Nanobody edits against a DUF47 family protein

The target was a DUF47 family protein from Desulfurococcaceae: MSLWTWVSRRRREDLLKFYVEHVDYVGKVVEESKRVVDELVVGNAELVATHWNSVFELEKRADDVKRRILAELASEAFHPIDREEIVRLVLTTDDVAAYAKAWSRRAVLYLPERVPEGIGRILKEMASKVVEAVRYMKKAAEHLPKDPRSVLEIANSIESLEEEVDDLRHDVFREILKFCERSKVSSCLLLKEIMDSIENAADRCEDVADVLRGIALLGI

The starting nanobody, numbered sequentially along its chain, was: QVQLQESGGGLVQAGGSLRLSCAASGSFSEIVKTDWDRQAPGKQRELVATINLFDVTEYADSVKGRFTISRDNAKNTVYLQMNSLKPEDTAVYYCNALIMDYRGGVFAYWGQGTQVTVSS

Modelled complex:
């Protein structure tokens, strides 16, 4: 193995370690954001605020890791095509945390109103599936260097979770529309935006899975 | 640094009215929601009324139709108008609020309480 090949391989391995750190923080953001939804449904306003504060701080940490990765990619050590793919991976992964933060902020603004039981149950299930999808994203990132074929299977699992979230969104949207007939406009819009933000987070998880699948195919 | 100050309590005859005020002071972005709670001697603290920044309100069943919560954003003040007062409304009334700071953090604050006494 030439010195040049060794240096290039080590730089790729270091970037993947930074990406694993980034997706780990994104997972923590999504997990805390799920707790915000759980507490909104229970009706515990103080715990909604507590978990929102944690979401806000964790998302800042995820953003810091993202910026470090993008700074590393600005160096001449990377081929432009590899740079483009890693930028896409990182920005799309970061969008998952951004949507989780968004649904958490809307939950704070919805207080003190209770979420109708049928709506709340589905929103919790949707958020739980996004948590699971991000756990698969981290697993896929960890497997990329040693087991790129397993990444293809993990990507299929993420896609299946996104499809489940989309199905649940269809059901809960109907219930939200019924709620909106009797609610204040603000309450209606906030629940719809929570639903949309969870679906958008799931959509970004599927987009990440597609990028990870493409990277894994190059390594096979 | 953020403080809530209640005022407007006192002694009133049954059937009378009082207006409580909860004024927020200090450095903050917005008041997300404000509650009025009360605690009568020997009883548990109970929620009386709540209002959020979109004027979504809720009331305890025991006060519906008699009490009205409202807010004045210009003064960062929430009011509890209490009409048709009964001796069982006698309690210490507390305001508490969730307030967002300029960073985006959301924290709970409590006032010291104001006594309301309704004589028969």
């Amino acid at each position: 193995m030439s010195l040049w090949t060794w240096v290039s391989r080590r730089r790729r391995e270091d970037l993947l370690k930074f990406y694993v750190e980034h997706v780990d923080y994104v997972g923590k953001v999504v997990e805390e954001s799920k707790r915000v939804v759980d507490e909104l449904v229970v009706g515990n306003a103080e715990l909604v605020a507590t978990h929102w504060n944690s979401v806000f701080e964790l998302e800042k940490r995820a953003d810091d890791v993202k910026r470090r990765i993008l700074a590393e990619l600005a160096s001449e050590a990377f081929h432009p095509i590899d740079r483009e793919e890693i930028v896409r991976l990182v920005l799309t992964t970061d969008d998952v945390a951004a949507y989780a933060k968004a649904w958490s902020r809307r939950a704070v603004l919805y207080l003190p109103e209770r979420v109708p039981e049928g709506i709340g149950r589905i929103l919790k299930e949707m958020a739980s599936k996004v948590v699971e999808a991000v756990r698969y994203m981290k697993k896929a990132a960890e497997h990329l260097p040693k087991d790129p074929r397993s990444v293809l299977e993990i990507a299929n699992s993420i896609e299946s979770l996104e499809e489940e979230v989309d199905d649940l969104r269809h059901d809960v949207f109907r219930e939200i529309l019924k709620f909106c007939e009797r609610s204040k406009v603000s309450s209606c819009l906030l629940l719809k935006e929570i639903m949309d933000s969870i679906e958008n987070a799931a959509d970004r998880c599927e987009d990440v899975a597609d990028v990870l699948r493409g990277i894994a195919l190059l390594g096979i | 640094q953020v403080q809530l100050q209640e005022s407007g309590g006192g002694l009133v005859q049954a059937g009378g009215s009082l207006r409580l005020s909860c004024a927020a002071s200090g450095s903050f972005s917005e008041i997300v929601k404000t509650d009025w709670d009360r605690q009568a001697p020997g009883k548990q603290r109970e929620l009386v009324a709540t209002i959020n920044l979109f004027d979504v309100t809720e009331y305890a069943d025991s006060v519906k139709g008699r009490f009205t919560i409202s807010r004045d954003n210009a003064k960062n003040t929430v009011y509890l108008q209490m009409n048709s007062l009964k001796p069982e409304d006698t309690a210490v009334y507390y305001c508490n609020a969730l307030i967002m700071d300029y960073r985006g953090g959301v924290f709970a604050y409590w006032g010291q309480g104001t006594q309301v006494t309704v004589s028969s």

All structures and binding outcomes described here were computational predictions, not experimental measurements.

1. The first design made two CDR2 edits, p.Val56Thr and p.Glu58Ala, with the starting nanobody as the template. Val56 had rested against target Lys184, while Glu58 had only grazed target Pro112, Glu113 and Arg114. The calculation strongly disfavored the pair. Thr56 made only glancing contacts, Ala58 held none, and binder Phe54 left target Leu109 while gaining a backbone hydrogen bond to target Lys184. The loop may have lost useful nonpolar packing, though neither edit could be singled out.

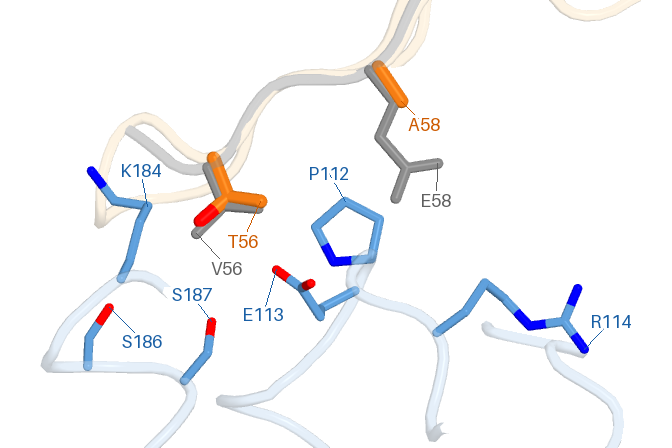
Edits p.Val56Thr and p.Glu58Ala, with old side chains in gray, new ones in orange, and target residues including Pro112, Glu113 and Lys184 in blue. Each close-up shows one of several predicted models, with close polar atoms joined by dashes; the text goes by what most predictions agree on, which may be fewer bonds.

2. Next, p.Lys33Tyr in CDR1 came with p.Val106Ala and p.Phe107Tyr in CDR3. Lys33 had touched target Pro112, and Phe107 target Asn53. Val106 had lain against target Ala49 and Trp52, its backbone hydrogen-bonded to Asn53. This design scored far below the template. The nanobody settled in a different position, with Tyr33 on target Leu73, Ala74 and Arg83, Ala106 on target Leu91, and Tyr107 without a steady partner. Trimming Val106 may have removed an anchor for the original site.

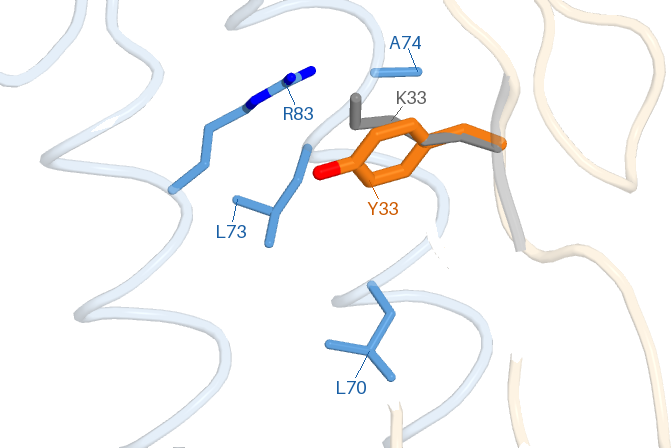
Edit p.Lys33Tyr near target Leu73, Ala74 and Arg83, with the old binder superimposed on the new pose.

3. This design combined p.Lys33Arg with the CDR3 edits p.Leu98Ile and p.Gly104Ser. Lys33 had met target Pro112, Leu98 had met target Ala45, and the Gly104 backbone had hydrogen-bonded to target Trp52. The combination was heavily disfavored. The nanobody could not be placed reliably, so there were no contacts to explain the result.

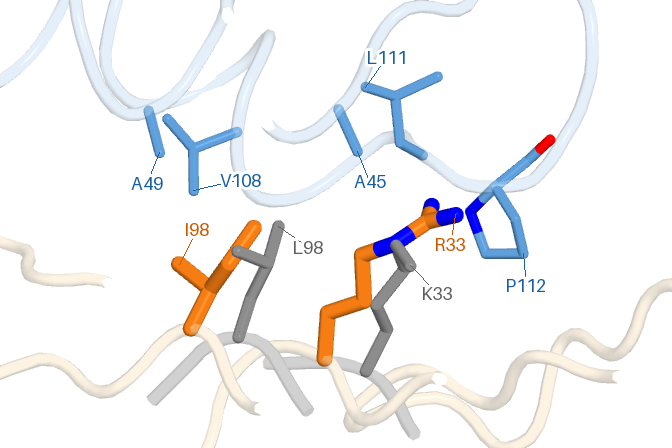
Edits p.Lys33Arg and p.Leu98Ile, with target Ala45, Ala49 and Pro112.

4. The edits p.Asp55Gly and p.Gly104Tyr changed a CDR2 aspartate that had brushed target Lys184 and the glycine bonded to target Trp52. The result fell far below the template, and its position on the target was uncertain. Glycine permits backbone shapes that other residues resist, so adding one to CDR2 and taking one from CDR3 could have disturbed either loop.

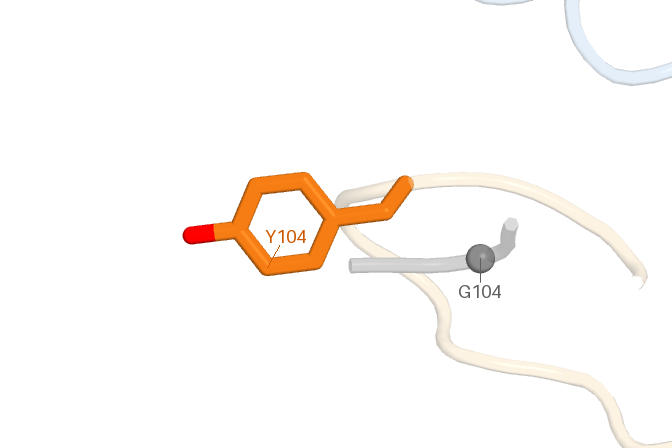
Edit p.Gly104Tyr, with the variant superimposed on the template's pose.

5. Here p.Asp55Gly was paired with p.Val106Ile. Asp55 had skimmed target Lys184, and Val106 had engaged target Ala49, Trp52 and Asn53. The calculation disfavored this design by a wide margin. Ile106 kept those contacts and added target Val108, while target Pro112 lost binder Lys33 but gained binder Val56 and Glu58. These contacts did not explain the drop, although a more flexible CDR2 was one possible cost.

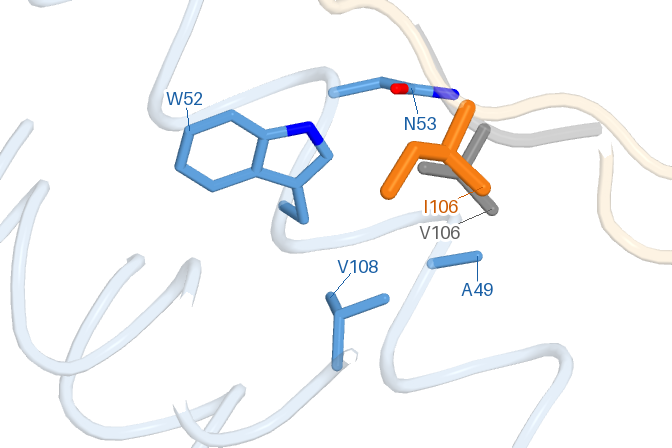
Edit p.Val106Ile among target Ala49, Trp52, Asn53 and Val108.

6. The next design carried p.Thr50Leu in CDR2 and p.Leu98Trp in CDR3, where the old residues had touched target Pro112 and Ala45, respectively. It scored far below the template. Leu50 stayed on Pro112, and Trp98 spread across target Ala45, Glu46 and Ala49. However, binder Val32, Val106 and Phe107 lost their respective packing against target Val108, Ala49 and Asn53. The bulky indole may have gained its place at its neighbors' expense.

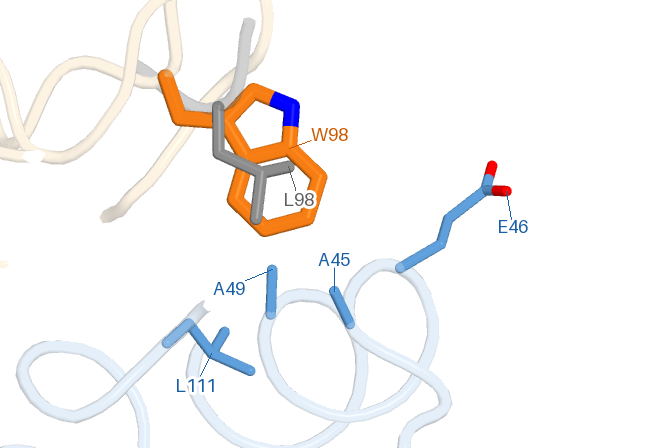
Edit p.Leu98Trp beside target Ala45, Glu46 and Ala49.

7. The edits p.Thr50Trp, p.Leu98Met and p.Val106Asn came together. Thr50 had contacted target Pro112, Leu98 target Ala45, and Val106 target Ala49, Trp52 and Asn53. This set was strongly disfavored, and no dependable arrangement of the complex emerged. A large ring at position 50 or a polar amide in place of nonpolar Val106 could have been responsible, but the edits were not separated.

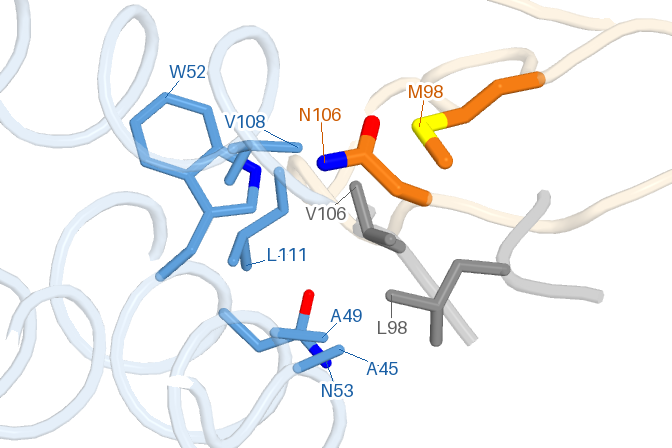
Edits p.Val106Asn and p.Leu98Met, with target Ala45, Ala49 and Trp52.

8. This design joined p.Leu98Trp to p.Val106Met, replacing the side chains that had sat on target Ala45 and on target Ala49 and Trp52. It scored below the template. Trp98 again covered target Ala45, Glu46 and Ala49. Met106 kept the backbone bond to target Asn53 but turned to target Val108. Binder Val32 and Phe107 lost their packing, as in design 6, which suggested crowding by the shared tryptophan.

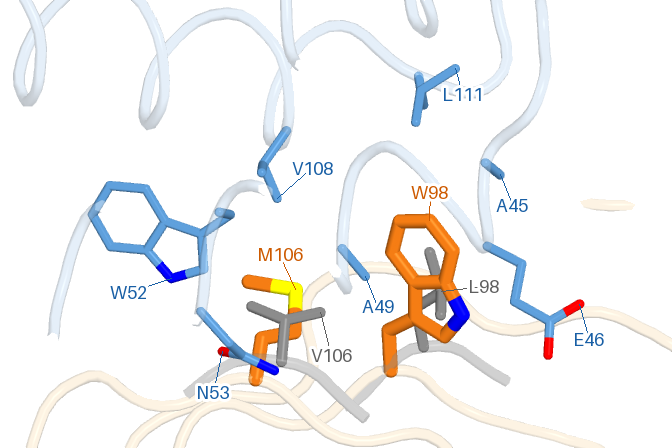
Edits p.Val106Met and p.Leu98Trp, with target Ala45, Ala49, Asn53 and Val108.

9. CDR3 then received p.Leu98Val, p.Gly105Ser and p.Phe107Glu. Leu98 had touched target Ala45, Gly105 had grazed target Trp52 and Asn53, and Phe107 had leaned on Asn53. The calculation placed this design far below the template. With no trustworthy model of the complex, the cause stayed open, though the loop had given up considerable nonpolar surface.

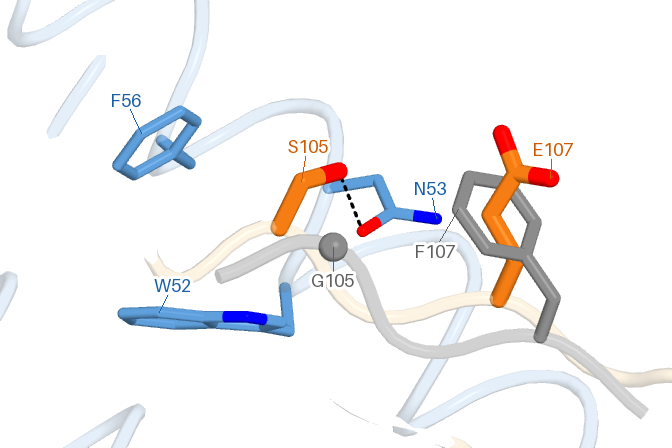
Edits p.Gly105Ser and p.Phe107Glu, with target Trp52, Asn53 and Phe56.

10. The next pair was p.Val32Ile in CDR1 and p.Arg103Gly in CDR3. Val32 had rested on target Val108, and Arg103 had formed a salt bridge with target Glu57. The design was favored by the calculation and became the template. Ile32 stayed on Val108, Gly103 only brushed target Phe56, and binder Leu53 gained contact with target Leu109. Fuller packing on this nonpolar patch, or a freer CDR3, may have outweighed the lost salt bridge.

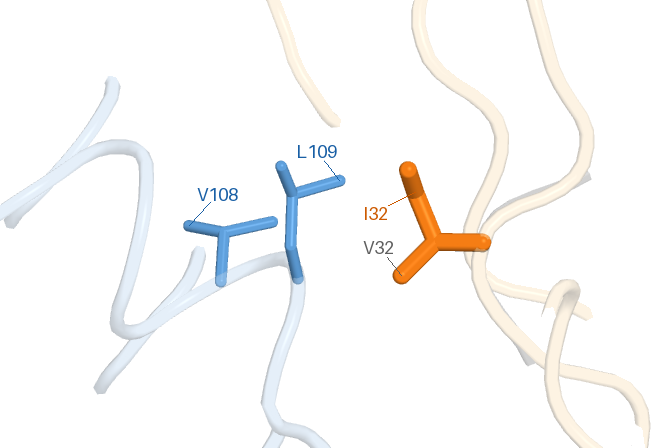
Edit p.Val32Ile beside target Val108 and Leu109.

11. The edits p.Asp55Ala and p.Phe107Val altered residues that, in this template, had only light contact with target Lys184 and Asn53, respectively. Together they were disfavored. Ala55 still skimmed Lys184, Val107 had no lasting contact, and binder Leu53 came away from target Leu109. Residues at the rim may have helped position their neighbors despite touching little themselves.

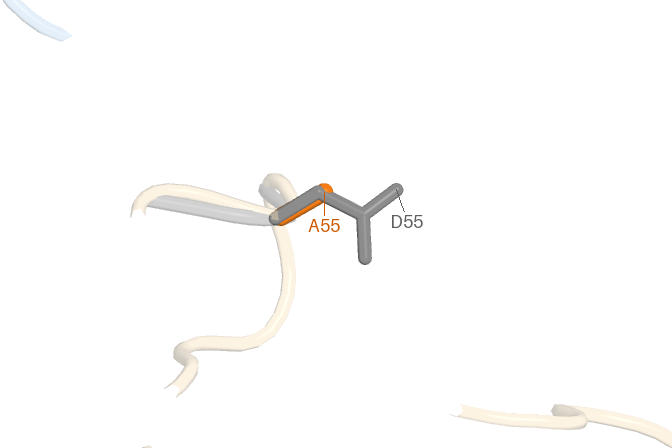
Edit p.Asp55Ala in the nanobody.

12. This design carried p.Ile32Asp and p.Gly104Ser. Ile32 had lain against target Val108, and Gly104 had made its backbone bond to target Trp52. It scored below the template. Ser104 kept that bond and reached target Phe56. Binder Lys33 and Val56 gained packing on target Ala45 and Pro112, and binder Asn52 bonded to the backbone of target Leu109. Asp32, however, hardly reached target Val108 and Leu109, and a charge beside that greasy patch probably cost more than the gains repaid.

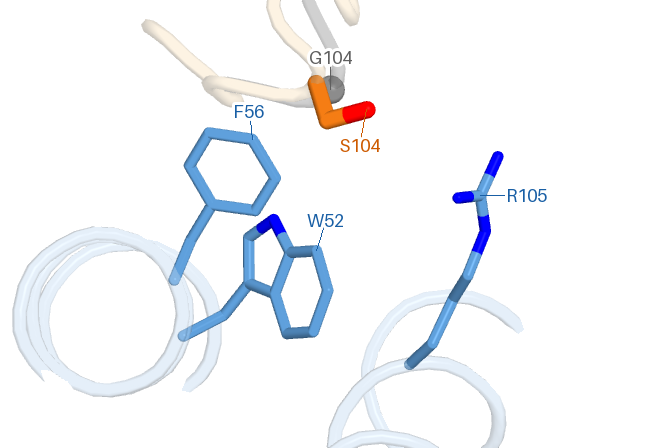
Edit p.Gly104Ser, with target Trp52, Phe56 and Arg105.

13. Next came p.Gly103Arg, p.Gly105Leu and p.Ala108Ile, all in CDR3. Gly103 had brushed target Phe56, Gly105 had grazed target Trp52 and Asn53, and binder Ala108 had lacked a steady partner. The design scored above the template and replaced it. Leu105 lay against target Asn53 and Phe56, and binder Ile108 reached target Glu46. Arg103 only skimmed Phe56 and did not recover its salt bridge, so the new aliphatic side chains seemed the likelier source of the gain.

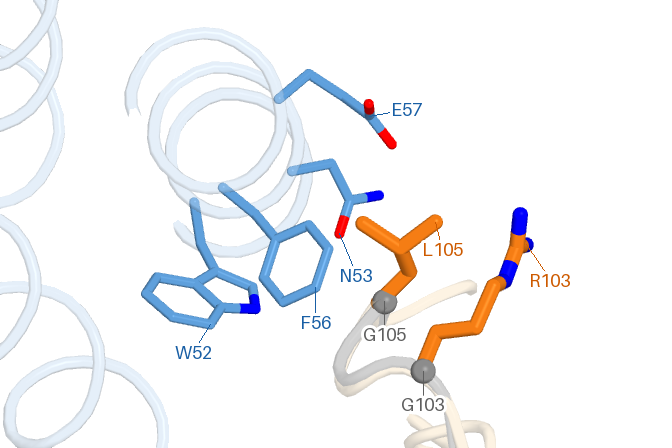
Edits p.Gly105Leu and p.Gly103Arg, with target Trp52, Asn53, Phe56 and Glu57.

14. The edit p.Lys33Tyr was now paired with p.Thr57Ile in CDR2. Lys33 had touched target Pro112, while Thr57 had made no stable contact. The calculation favored this design, and it became the template. Tyr33 covered target Ala45, Leu111 and Pro112, whereas Ile57 stayed off the target. Binder Ile32 gained target Leu109, although binder Asn52, Leu53 and Leu98 lost packing. The broad ring probably suited this nonpolar surface better than lysine, suggesting that the accompanying edits had driven the result in design 2.

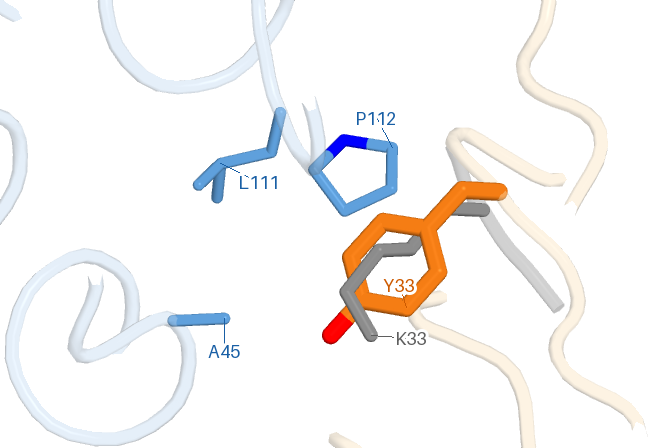
Edit p.Lys33Tyr beside target Ala45, Leu111 and Pro112.

15. This design introduced p.Phe54Lys in CDR2 and p.Leu105Val in CDR3. Phe54 had nestled against target Leu109, Ser186 and Leu190, and Leu105 against target Asn53 and Phe56. It scored far below the template. Val105 kept the same partners, but Lys54 retained only Ser186. The likelier cause was therefore the exchange of an aromatic ring for a charged chain beside the target's leucines.

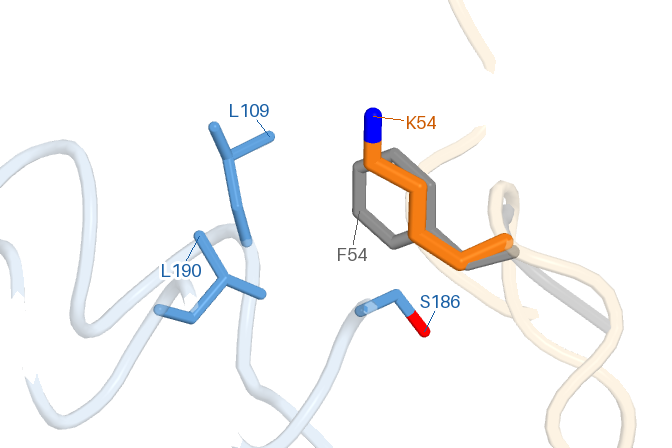
Edit p.Phe54Lys, with target Leu109, Ser186 and Leu190.

16. The edits p.Ile32Val, p.Tyr33Lys and p.Leu105Gly followed. Ile32 had touched target Val108 and Leu109, Tyr33 target Ala45, Leu111 and Pro112, and Leu105 target Asn53 and Phe56. The calculation strongly disfavored this return to the starting residues. Val32 kept only Val108, Lys33 only Pro112, and Gly105 scarcely reached Asn53. Binder Arg103 also sat near the like charge of target Lys60. Lost packing, perhaps with some repulsion, plausibly explained the drop.

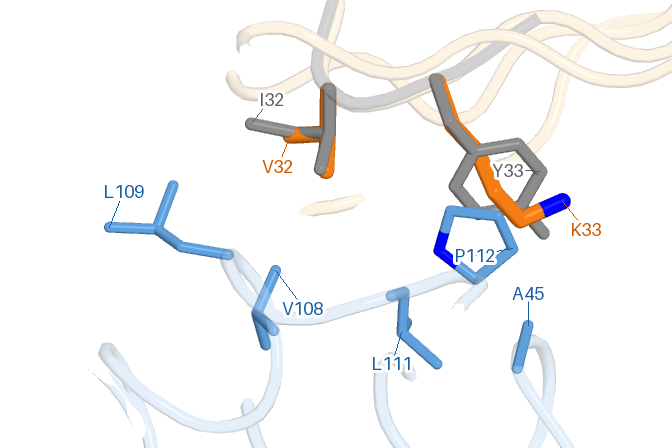
Edits p.Tyr33Lys and p.Ile32Val, with target Ala45, Val108, Leu109, Leu111 and Pro112.

17. This design combined p.Phe54Tyr with p.Ile108Pro. Phe54 had contacted target Leu109, Ser186 and Leu190, and binder Ile108 target Glu46. It scored about level with the template, which was retained. Both new residues kept their predecessors' partners. Binder Leu98 gained target Ala49 and binder Val106 gained target Val108, while binder Ile32 lost target Leu109. Keeping an aromatic ring at position 54 probably preserved the important packing.

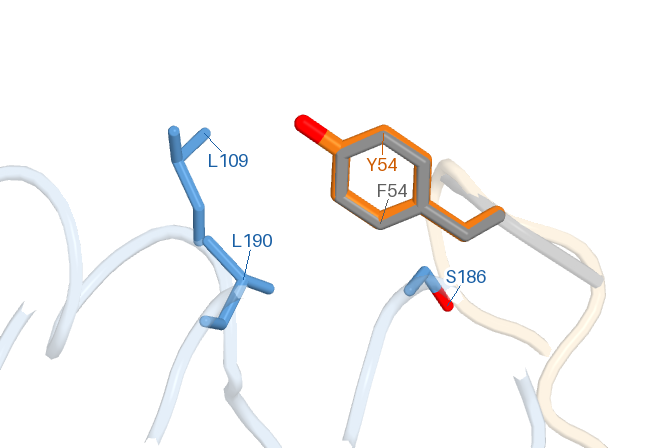
Edit p.Phe54Tyr, with target Leu109, Ser186 and Leu190.

The best design overall was design 14, which scored far above the starting nanobody and had a confidently predicted interface. It carried p.Val32Ile, p.Lys33Tyr, p.Thr57Ile, p.Gly105Leu and p.Ala108Ile, with Arg103 having been removed and then restored.

Its sequence was: QVQLQESGGGLVQAGGSLRLSCAASGSFSEIIYTDWDRQAPGKQRELVATINLFDVIEYADSVKGRFTISRDNAKNTVYLQMNSLKPEDTAVYYCNALIMDYRGLVFIYWGQGTQVTVSS

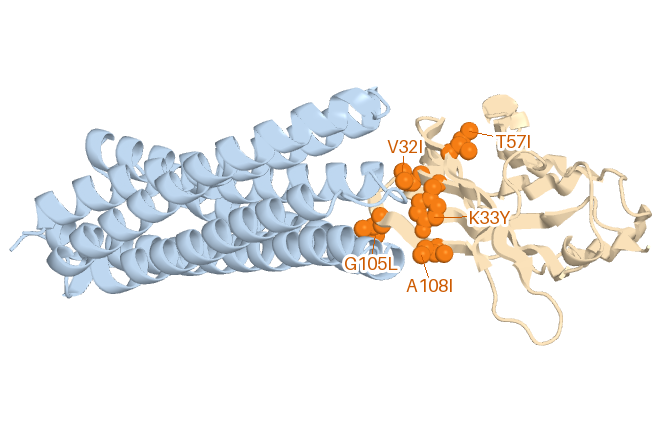
The whole final complex, with the target in pale blue, the binder in pale orange, and side chains that differ from the start as orange spheres.

Against this target, the predictions favored nonpolar packing from all three binder loops. In CDR1, that meant isoleucine at 32 on target Val108 and Leu109, and tyrosine at 33 across target Ala45, Leu111 and Pro112. In CDR2, it meant phenylalanine, or apparently tyrosine, at 54 against target Leu109 and Leu190. Support came from Thr50 on target Pro112, Val56 on target Lys184, and the hydrogen bond from Asn52 to the backbone of target Leu111. In CDR3, the favored designs kept Gly104 and Val106, with their backbone bonds to target Trp52 and Asn53, and the best had Leu105 on target Phe56 and Ile108 on target Glu46. The salt bridge from binder Arg103 appeared dispensable.

The predictions disfavored designs with aspartate at binder position 32, lysine at 54, larger side chains at 50 or tryptophan at 98, and every design that replaced Asp55, Gly104 or Val106. Extra contacts alone did not ensure stronger predicted binding. Because edits always came in groups, each preference at a single position remained an inference.